Scientist: The target is an SMI1/KNR4 family protein from Superficieibacter electus: MGTLLLPAADLPDGFCYPARFCRLIGQNLLDFDPWIVLTGQYLKIRYDGLRSRYPQRRLIPFARREDNDDVACWEAGKGEKVFIVHDFASPGWEQHETFECFADWFHHALDATLTFDDE

The starting nanobody, numbered sequentially along its chain, is: QVQLQESGGGLVQAGGSLRLSCAAAGRTFDSGAMGWFRQAPGKEREFVGTMLGRSGRTYYADSVKGRFIISRDNAKNTVYLQMNSLKPEDTAVYYCAADGQSLRSEEYYLYWGQGTQVTVSS

Backbone model:
Amino acid sequence: MGTLLLPAADLPDGFCYPARFCRLIGQNLLDFDPWIVLTGQYLKIRYDGLRSRYPQRRLIPFARREDNDDVACWEAGKGEKVFIVHDFASPGWEQHETFECFADWFHHALDATLTFDDE
Amino acid sequence: QVQLQESGGGLVQAGGSLRLSCAAAGRTFDSGAMGWFRQAPGKEREFVGTMLGRSGRTYYADSVKGRFIISRDNAKNTVYLQMNSLKPEDTAVYYCAADGQSLRSEEYYLYWGQGTQVTVSS
């Protein structure tokens, strides 16, 4: 079992990583160009950064785009939804796409991977 | 755990060219971006350009787009900044940064060099 996620002590009360995400981590499926799953110190730095930039939201990041500043996040208290946050946008202007759950985001990420070109 | 050393700075006349090098030593991470930043006297450090680690795509600040070119030699573990058509406004200390986890934000570049001075005279 390998990949470093945020410890429970750092996470908002009541948040648990979805089982399907844990399965993806356990299978080492971390890279879906243009998406990269955040682990280890990269996850911690992004987590702390999002808390600083968007203190009104309890965002838990799990993946980022390589080619822009979009970050896929859960938000404590908002159930299974996945929020695409445009990091470094002014607070109140950062929220972009929303997916109903991790699986819906994952299908989107896989479709993007299959069609992403290096033009 | 990654050590970066910039070289190639110096004095050049406006309209001239310089090539900066950033040699990486020690353990490196290939998943992050390699970026160039600069800091002019009395100003905040600003983004110049970056090369994405996976795709190799490059992105530049508007002020240098079309004049500066980032390239990489993987065998030498070295990133280059070719600076053409230099202007006095390009005078700054230039820093390379590695393992970037954001396009433009310096706070997400994990490793930094010491900087090299570029001075462009009128």

Colleague: Every structure and every effect on binding here comes from computation, not experiment.

Scientist: The first candidate is S31M, in the binder's CDR1, where Ser31 has no stable contact with the target. True or false: it strengthens binding.

Colleague: False; predicted binding is essentially unchanged. Methionine only grazes the target's Asp31, Ile36, Arg64 and Glu66, probably burying too little of itself on this mostly charged patch to matter. The starting design remains the baseline.

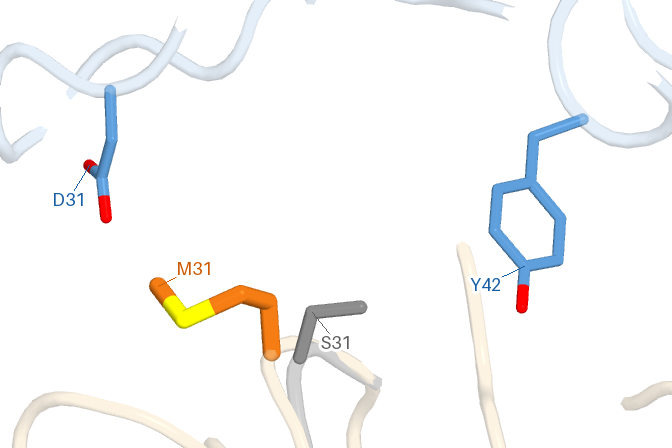
S31M near the target's Asp31 and Tyr42, with the old side chain gray, the new one orange and target residues blue. Dashes in these pictures mark polar contacts in a single prediction; the discussion ignores those that don't recur across predictions.

Scientist: Is R57H/Q101L neutral? Arg57 in CDR2 lies against the target's Phe116, forms a salt bridge with Asp118 and hydrogen-bonds to the Asp117 backbone. Gln101 in CDR3 rests on the target's Tyr42 and hydrogen-bonds to Arg46 and Arg64.

Colleague: No, it's predicted to be highly detrimental, and no reliable binding mode emerges. Histidine is shorter than arginine and mostly uncharged, while leucine cannot make glutamine's side-chain hydrogen bond to Arg64. Either loss could be responsible.

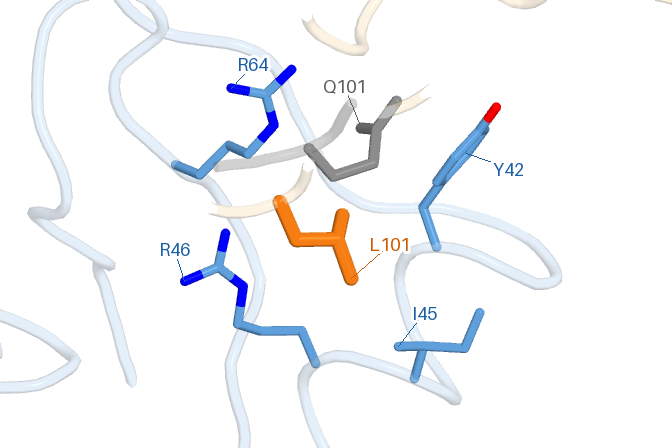
Q101L with the target's Tyr42, Ile45, Arg46 and Arg64.

Scientist: How does R57L/D99S compare with the baseline? It replaces the same arginine, along with CDR3's Asp99, which touches and hydrogen-bonds to the target's Tyr42.

Colleague: It probably underperforms by a wide margin, and the model cannot place it with confidence. Leucine offers no charge to the target's Asp118, and serine may be too short to reach Tyr42. Their effects can't be separated.

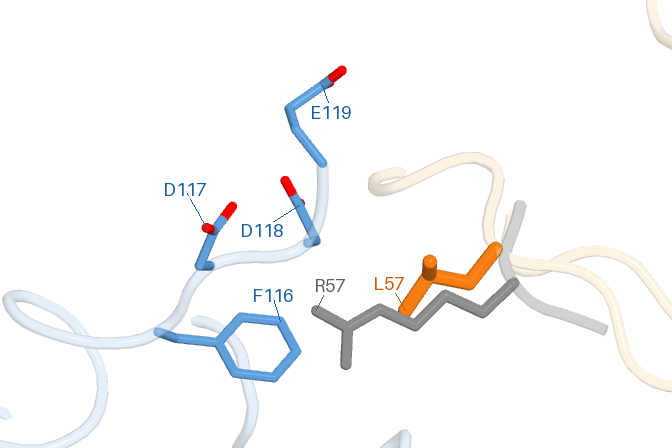
R57L with the target's Phe116, Asp117, Asp118 and Glu119.

Scientist: What is the expected outcome of G53L/G100E? Gly53 in CDR2 just brushes the target's Glu66, and Gly100 in CDR3 brushes Arg64.

Colleague: Probably much diminished binding, with no trustworthy arrangement of the complex. Such faint contacts don't explain it. Glycine fits tight spaces and permits unusual backbone angles, so a larger residue may distort either loop.

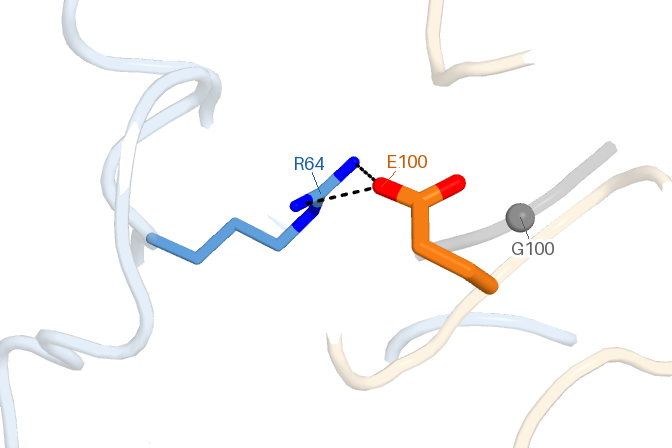
G100E beside the target's Arg64.

Scientist: Take L52G/S102D. Leu52 in CDR2 sits against the target's Glu66 and Asp67, and Ser102 in CDR3 hydrogen-bonds to Asp69. True or false: this tightens binding.

Colleague: False; predicted binding gets far weaker, and the binder's position becomes uncertain. Glycine gives up the side chain that covers this acidic loop, and aspartate would bring a negative charge up to the target's Asp69. Both could plausibly hurt.

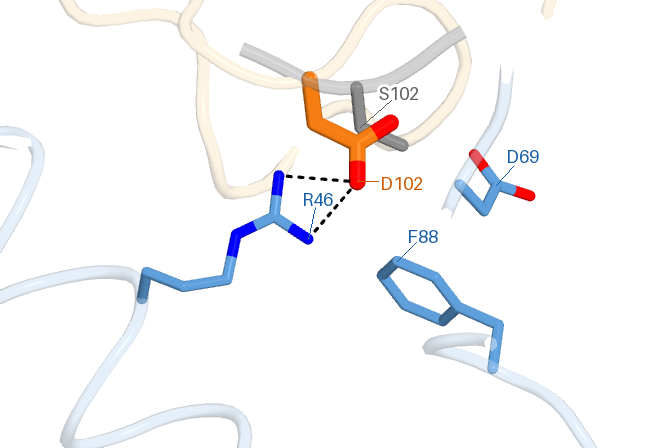
S102D with the target's Arg46, Asp69 and Phe88.

Scientist: Is F29S a neutral change? Phe29, in CDR1, makes no consistent contact with the target.

Colleague: No, it's predicted to be beneficial, and it becomes the baseline. Ser29 settles against the target's Tyr42. Elsewhere, the binder's Ser31 now meets Ile36, and the backbone of its Ser55 hydrogen-bonds to Glu66. Removing the bulky ring may let the loops sit more closely on the target.

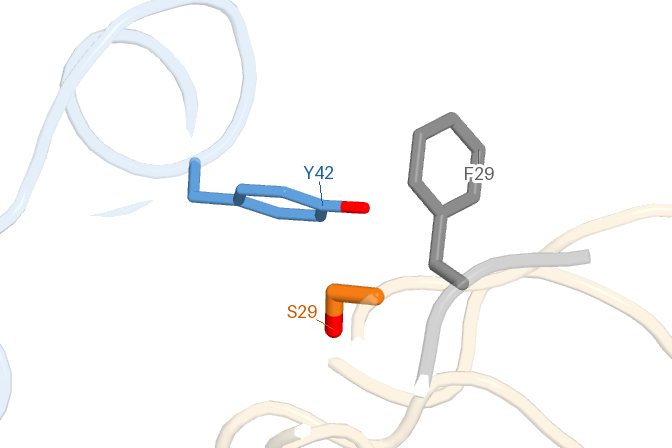
F29S next to the target's Tyr42.

Scientist: Evaluate S105V/L110F against that new baseline. Both are in CDR3: Ser105 touches the target's Phe88, and Leu110 lies on Gln41, Tyr42 and Ile45.

Colleague: It probably outperforms the baseline, so both mutations carry forward. Val105 stays on Phe88, and Phe110 covers Tyr42 and Ile45 but not Gln41. The gain comes despite a lost salt bridge between the binder's Glu107 and the target's Arg53. Valine and phenylalanine likely suit these nonpolar surfaces, though neither can take sole credit.

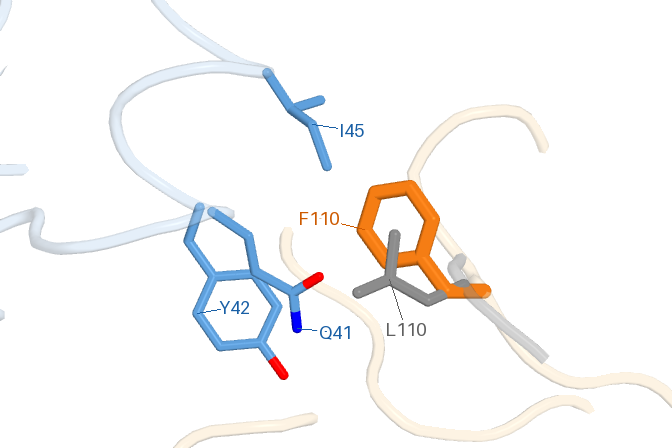
L110F with the target's Gln41, Tyr42 and Ile45.

Scientist: What should we expect from L52N/D99E? Leu52 still contacts the target's Glu66 and Asp67, and Asp99 still leans on and hydrogen-bonds to Tyr42.

Colleague: Probably improved binding, which makes this the baseline. Asn52 touches just Glu66, and Glu99 keeps the hydrogen bond to Tyr42 without the close packing. The binder's Arg57 gains a salt bridge to Asp33, and its Tyr59 now touches and hydrogen-bonds to Glu66. Its Ser31 leaves Ile36, and its Arg54 loses a backbone hydrogen bond to Glu66. Polar asparagine may help CDR2 settle on the acidic surface, but Glu99 could contribute too.

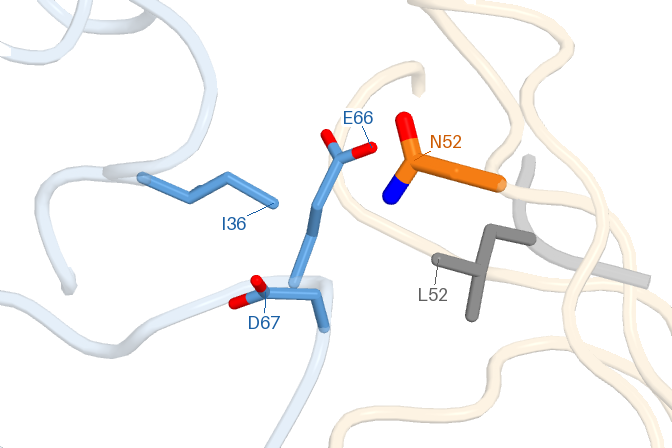
L52N with the target's Ile36, Glu66 and Asp67.

Scientist: In CDR2, Arg54 forms a salt bridge with the target's Asp31, while Tyr59 rests on Glu66 and Asp67 and hydrogen-bonds to Glu66. True or false: R54F/Y59F strengthens binding.

Colleague: False; modelled binding gets much weaker. Phe54 still touches Asp31 and Phe59 still touches Asp67, but the salt bridge and hydrogen bond are gone. This suggests that contact alone is insufficient among these carboxylates, which need charged or hydrogen-bonding partners.

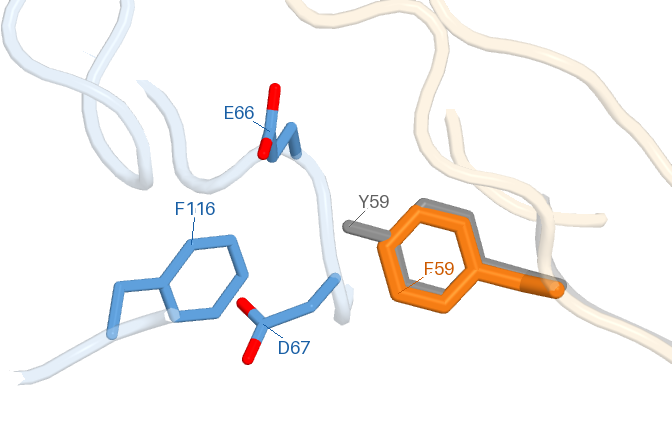
Y59F with the target's Glu66, Asp67 and Phe116.

Scientist: Is R57K/Q101D neutral for binding? Arg57 now pairs with the target's Asp33, Glu66 and Asp118 and hydrogen-bonds to the backbone of Phe116 and Asp117. Gln101 still engages Tyr42, Arg46 and Arg64.

Colleague: No, the predicted harm is large, and no convincing complex forms. Lysine keeps the charge but lacks arginine's broad guanidinium group, which can hold several partners at once. Aspartate might attract the target's arginines, yet it may be too short to replace glutamine. Either could account for the drop.

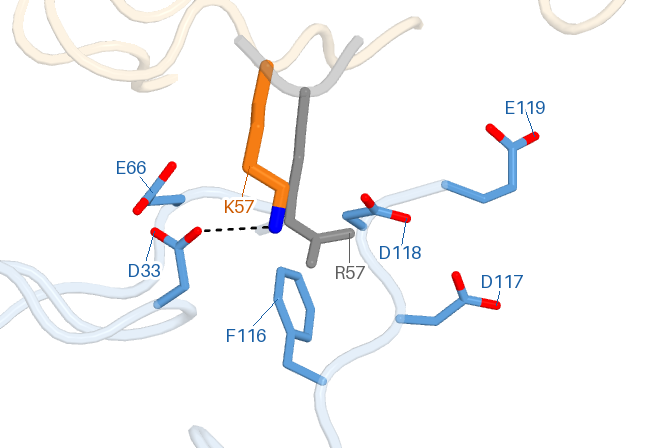
R57K with the target's Asp33, Glu66 and Phe116 through Glu119.

Scientist: How does S102R/L103F measure up to the baseline? Ser102 hydrogen-bonds to the target's Asp69. Its CDR3 neighbor Leu103 lies on Asp67 and Asn68, with its own backbone bonded to Asp69.

Colleague: It probably falls far short, with no dependable placement on the target. Arginine complements Asp69 in charge, but both replacements are larger and may crowd a stretch where the binder's backbone runs close to the target.

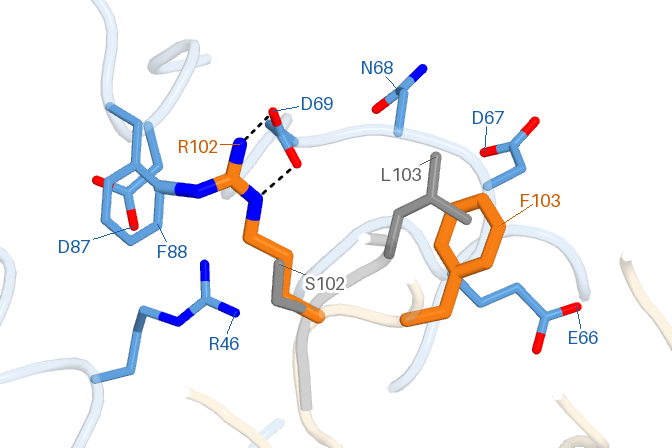
S102R/L103F with the target's Arg46, Glu66 through Asp69, Asp87 and Phe88.

Scientist: What is the expected outcome of N52L/F110R? Asn52 touches the target's Glu66, and Phe110 covers Tyr42 and Ile45.

Colleague: Probably greatly diminished binding. Leu52 regains Asp67, while Arg110 meets Gln41 and Tyr42 but leaves Ile45. The binder's Arg54 recovers its backbone bond to Glu66 and its Gln101 packs against Arg64. However, Ser55 and Tyr59 lose their hydrogen bonds to the target's Glu66, and Arg57 loses Asp33. Those Tyr59 and Arg57 bonds arrive with Asn52 and leave with it, hinting that it organizes CDR2. Putting a charge on the nonpolar patch may be costly as well.

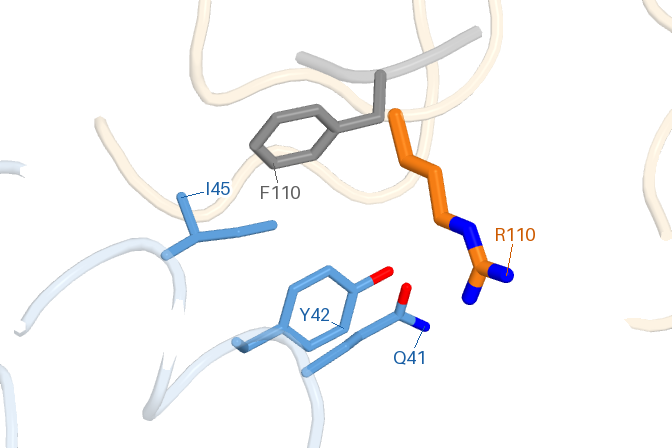
F110R with the target's Gln41, Tyr42 and Ile45.

Scientist: Ser55 in CDR2 hydrogen-bonds to the target's Glu66. Tyr108 in CDR3 lies across Ile45, Arg46 and Phe88, hydrogen-bonding to Arg53 and the Ile45 backbone. True or false: S55H/Y108L improves binding.

Colleague: False; computed binding gets far weaker, and how the binder sits is unresolved. Leucine has neither the flat ring nor the hydroxyl that tyrosine uses along the target's helix. Histidine may also be too large for serine's place.

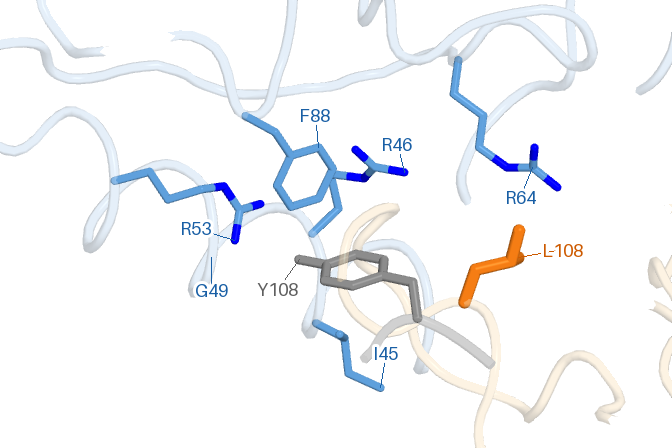
Y108L laid onto the baseline's pose, with the target's Ile45, Arg46, Gly49, Arg53, Arg64 and Phe88.

Scientist: Is E99I on its own neutral? Glu99 hydrogen-bonds to the target's Tyr42.

Colleague: No, it's predicted to be severely detrimental, leaving no credible binding mode. As a single mutation, it singles out position 99. Aspartate and glutamate can both accept a hydrogen bond from Tyr42, whereas isoleucine cannot, and its branched shape may also disturb CDR3.

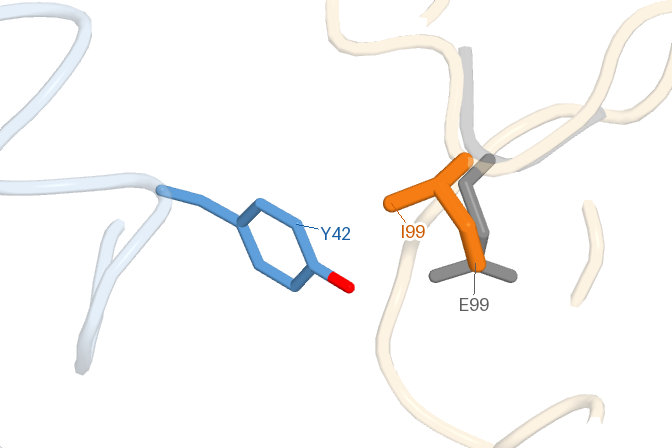
E99I beside the target's Tyr42.

Scientist: Evaluate S55Y/L103Y against the baseline. Ser55 bonds to the target's Glu66, and Leu103 sits along Asp67, Asn68 and Asp69.

Colleague: It probably underperforms heavily, and the model finds no position it can trust. Every candidate with a ring at position 55 or 103 fares poorly, which suggests limited room, although none of those mutations appears alone.

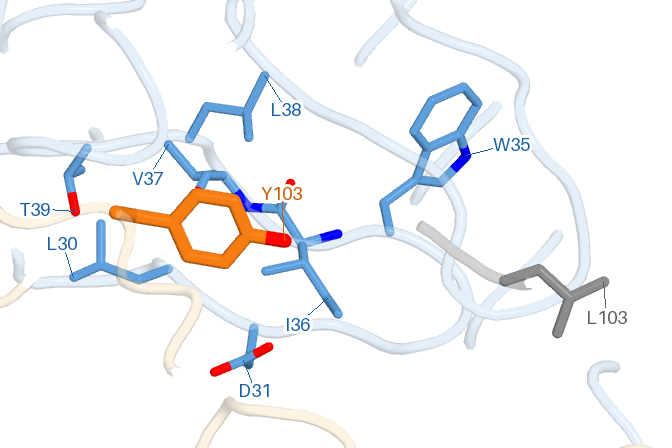
L103Y laid onto the baseline's pose, with the target's Leu30, Asp31 and Trp35 through Thr39.

Scientist: Which design comes out best overall?

Colleague: The one carrying F29S/L52N/D99E/S105V/L110F. It is predicted to bind far better than the start, with moderate confidence in the modelled interface. Ser29 has no steady target contact in this complex, so its benefit may be indirect.

Its sequence is: QVQLQESGGGLVQAGGSLRLSCAAAGRTSDSGAMGWFRQAPGKEREFVGTMNGRSGRTYYADSVKGRFIISRDNAKNTVYLQMNSLKPEDTAVYYCAAEGQSLRVEEYYFYWGQGTQVTVSS

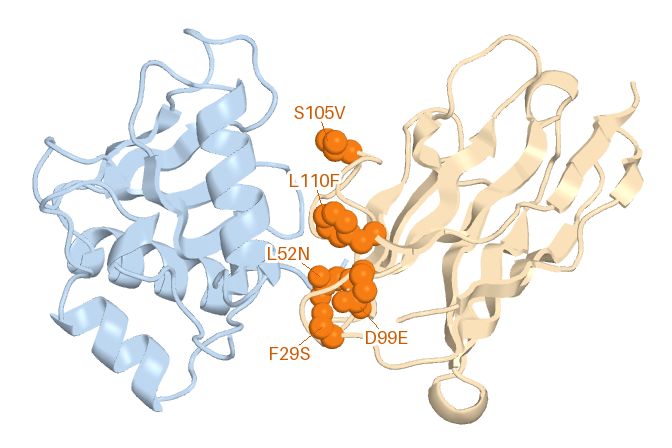
The whole final complex, with the target pale blue, the binder pale orange and side chains that differ from the start as orange spheres.

Scientist: What does this target want from a binder?

Colleague: The predictions favor a charged, hydrogen-bonding CDR2 facing the target's acidic loops. That means Arg57 for Asp33, Glu66 and Asp118, Arg54 for Asp31, and Asn52, Ser55 and Tyr59 around Glu66.

In CDR3, they favor an acidic residue at 99 for the target's Tyr42, Gln101 for Arg46 and Arg64, and Ser102 and Leu103 along the Asp67 to Asp69 loop. Val105, Tyr108 and Phe110 supply nonpolar cover for the target's Phe88, Ile45 and Tyr42, and a small residue at 29 in CDR1 is preferred to phenylalanine.

They disfavor isoleucine at 99 most directly. The other warnings rest on paired mutations and are less certain: avoid replacing Arg57 or Gln101, stripping polar groups from 54, 59 or 108, adding bulk at 53, 55, 100 or 103, and placing a charge at 102 or 110.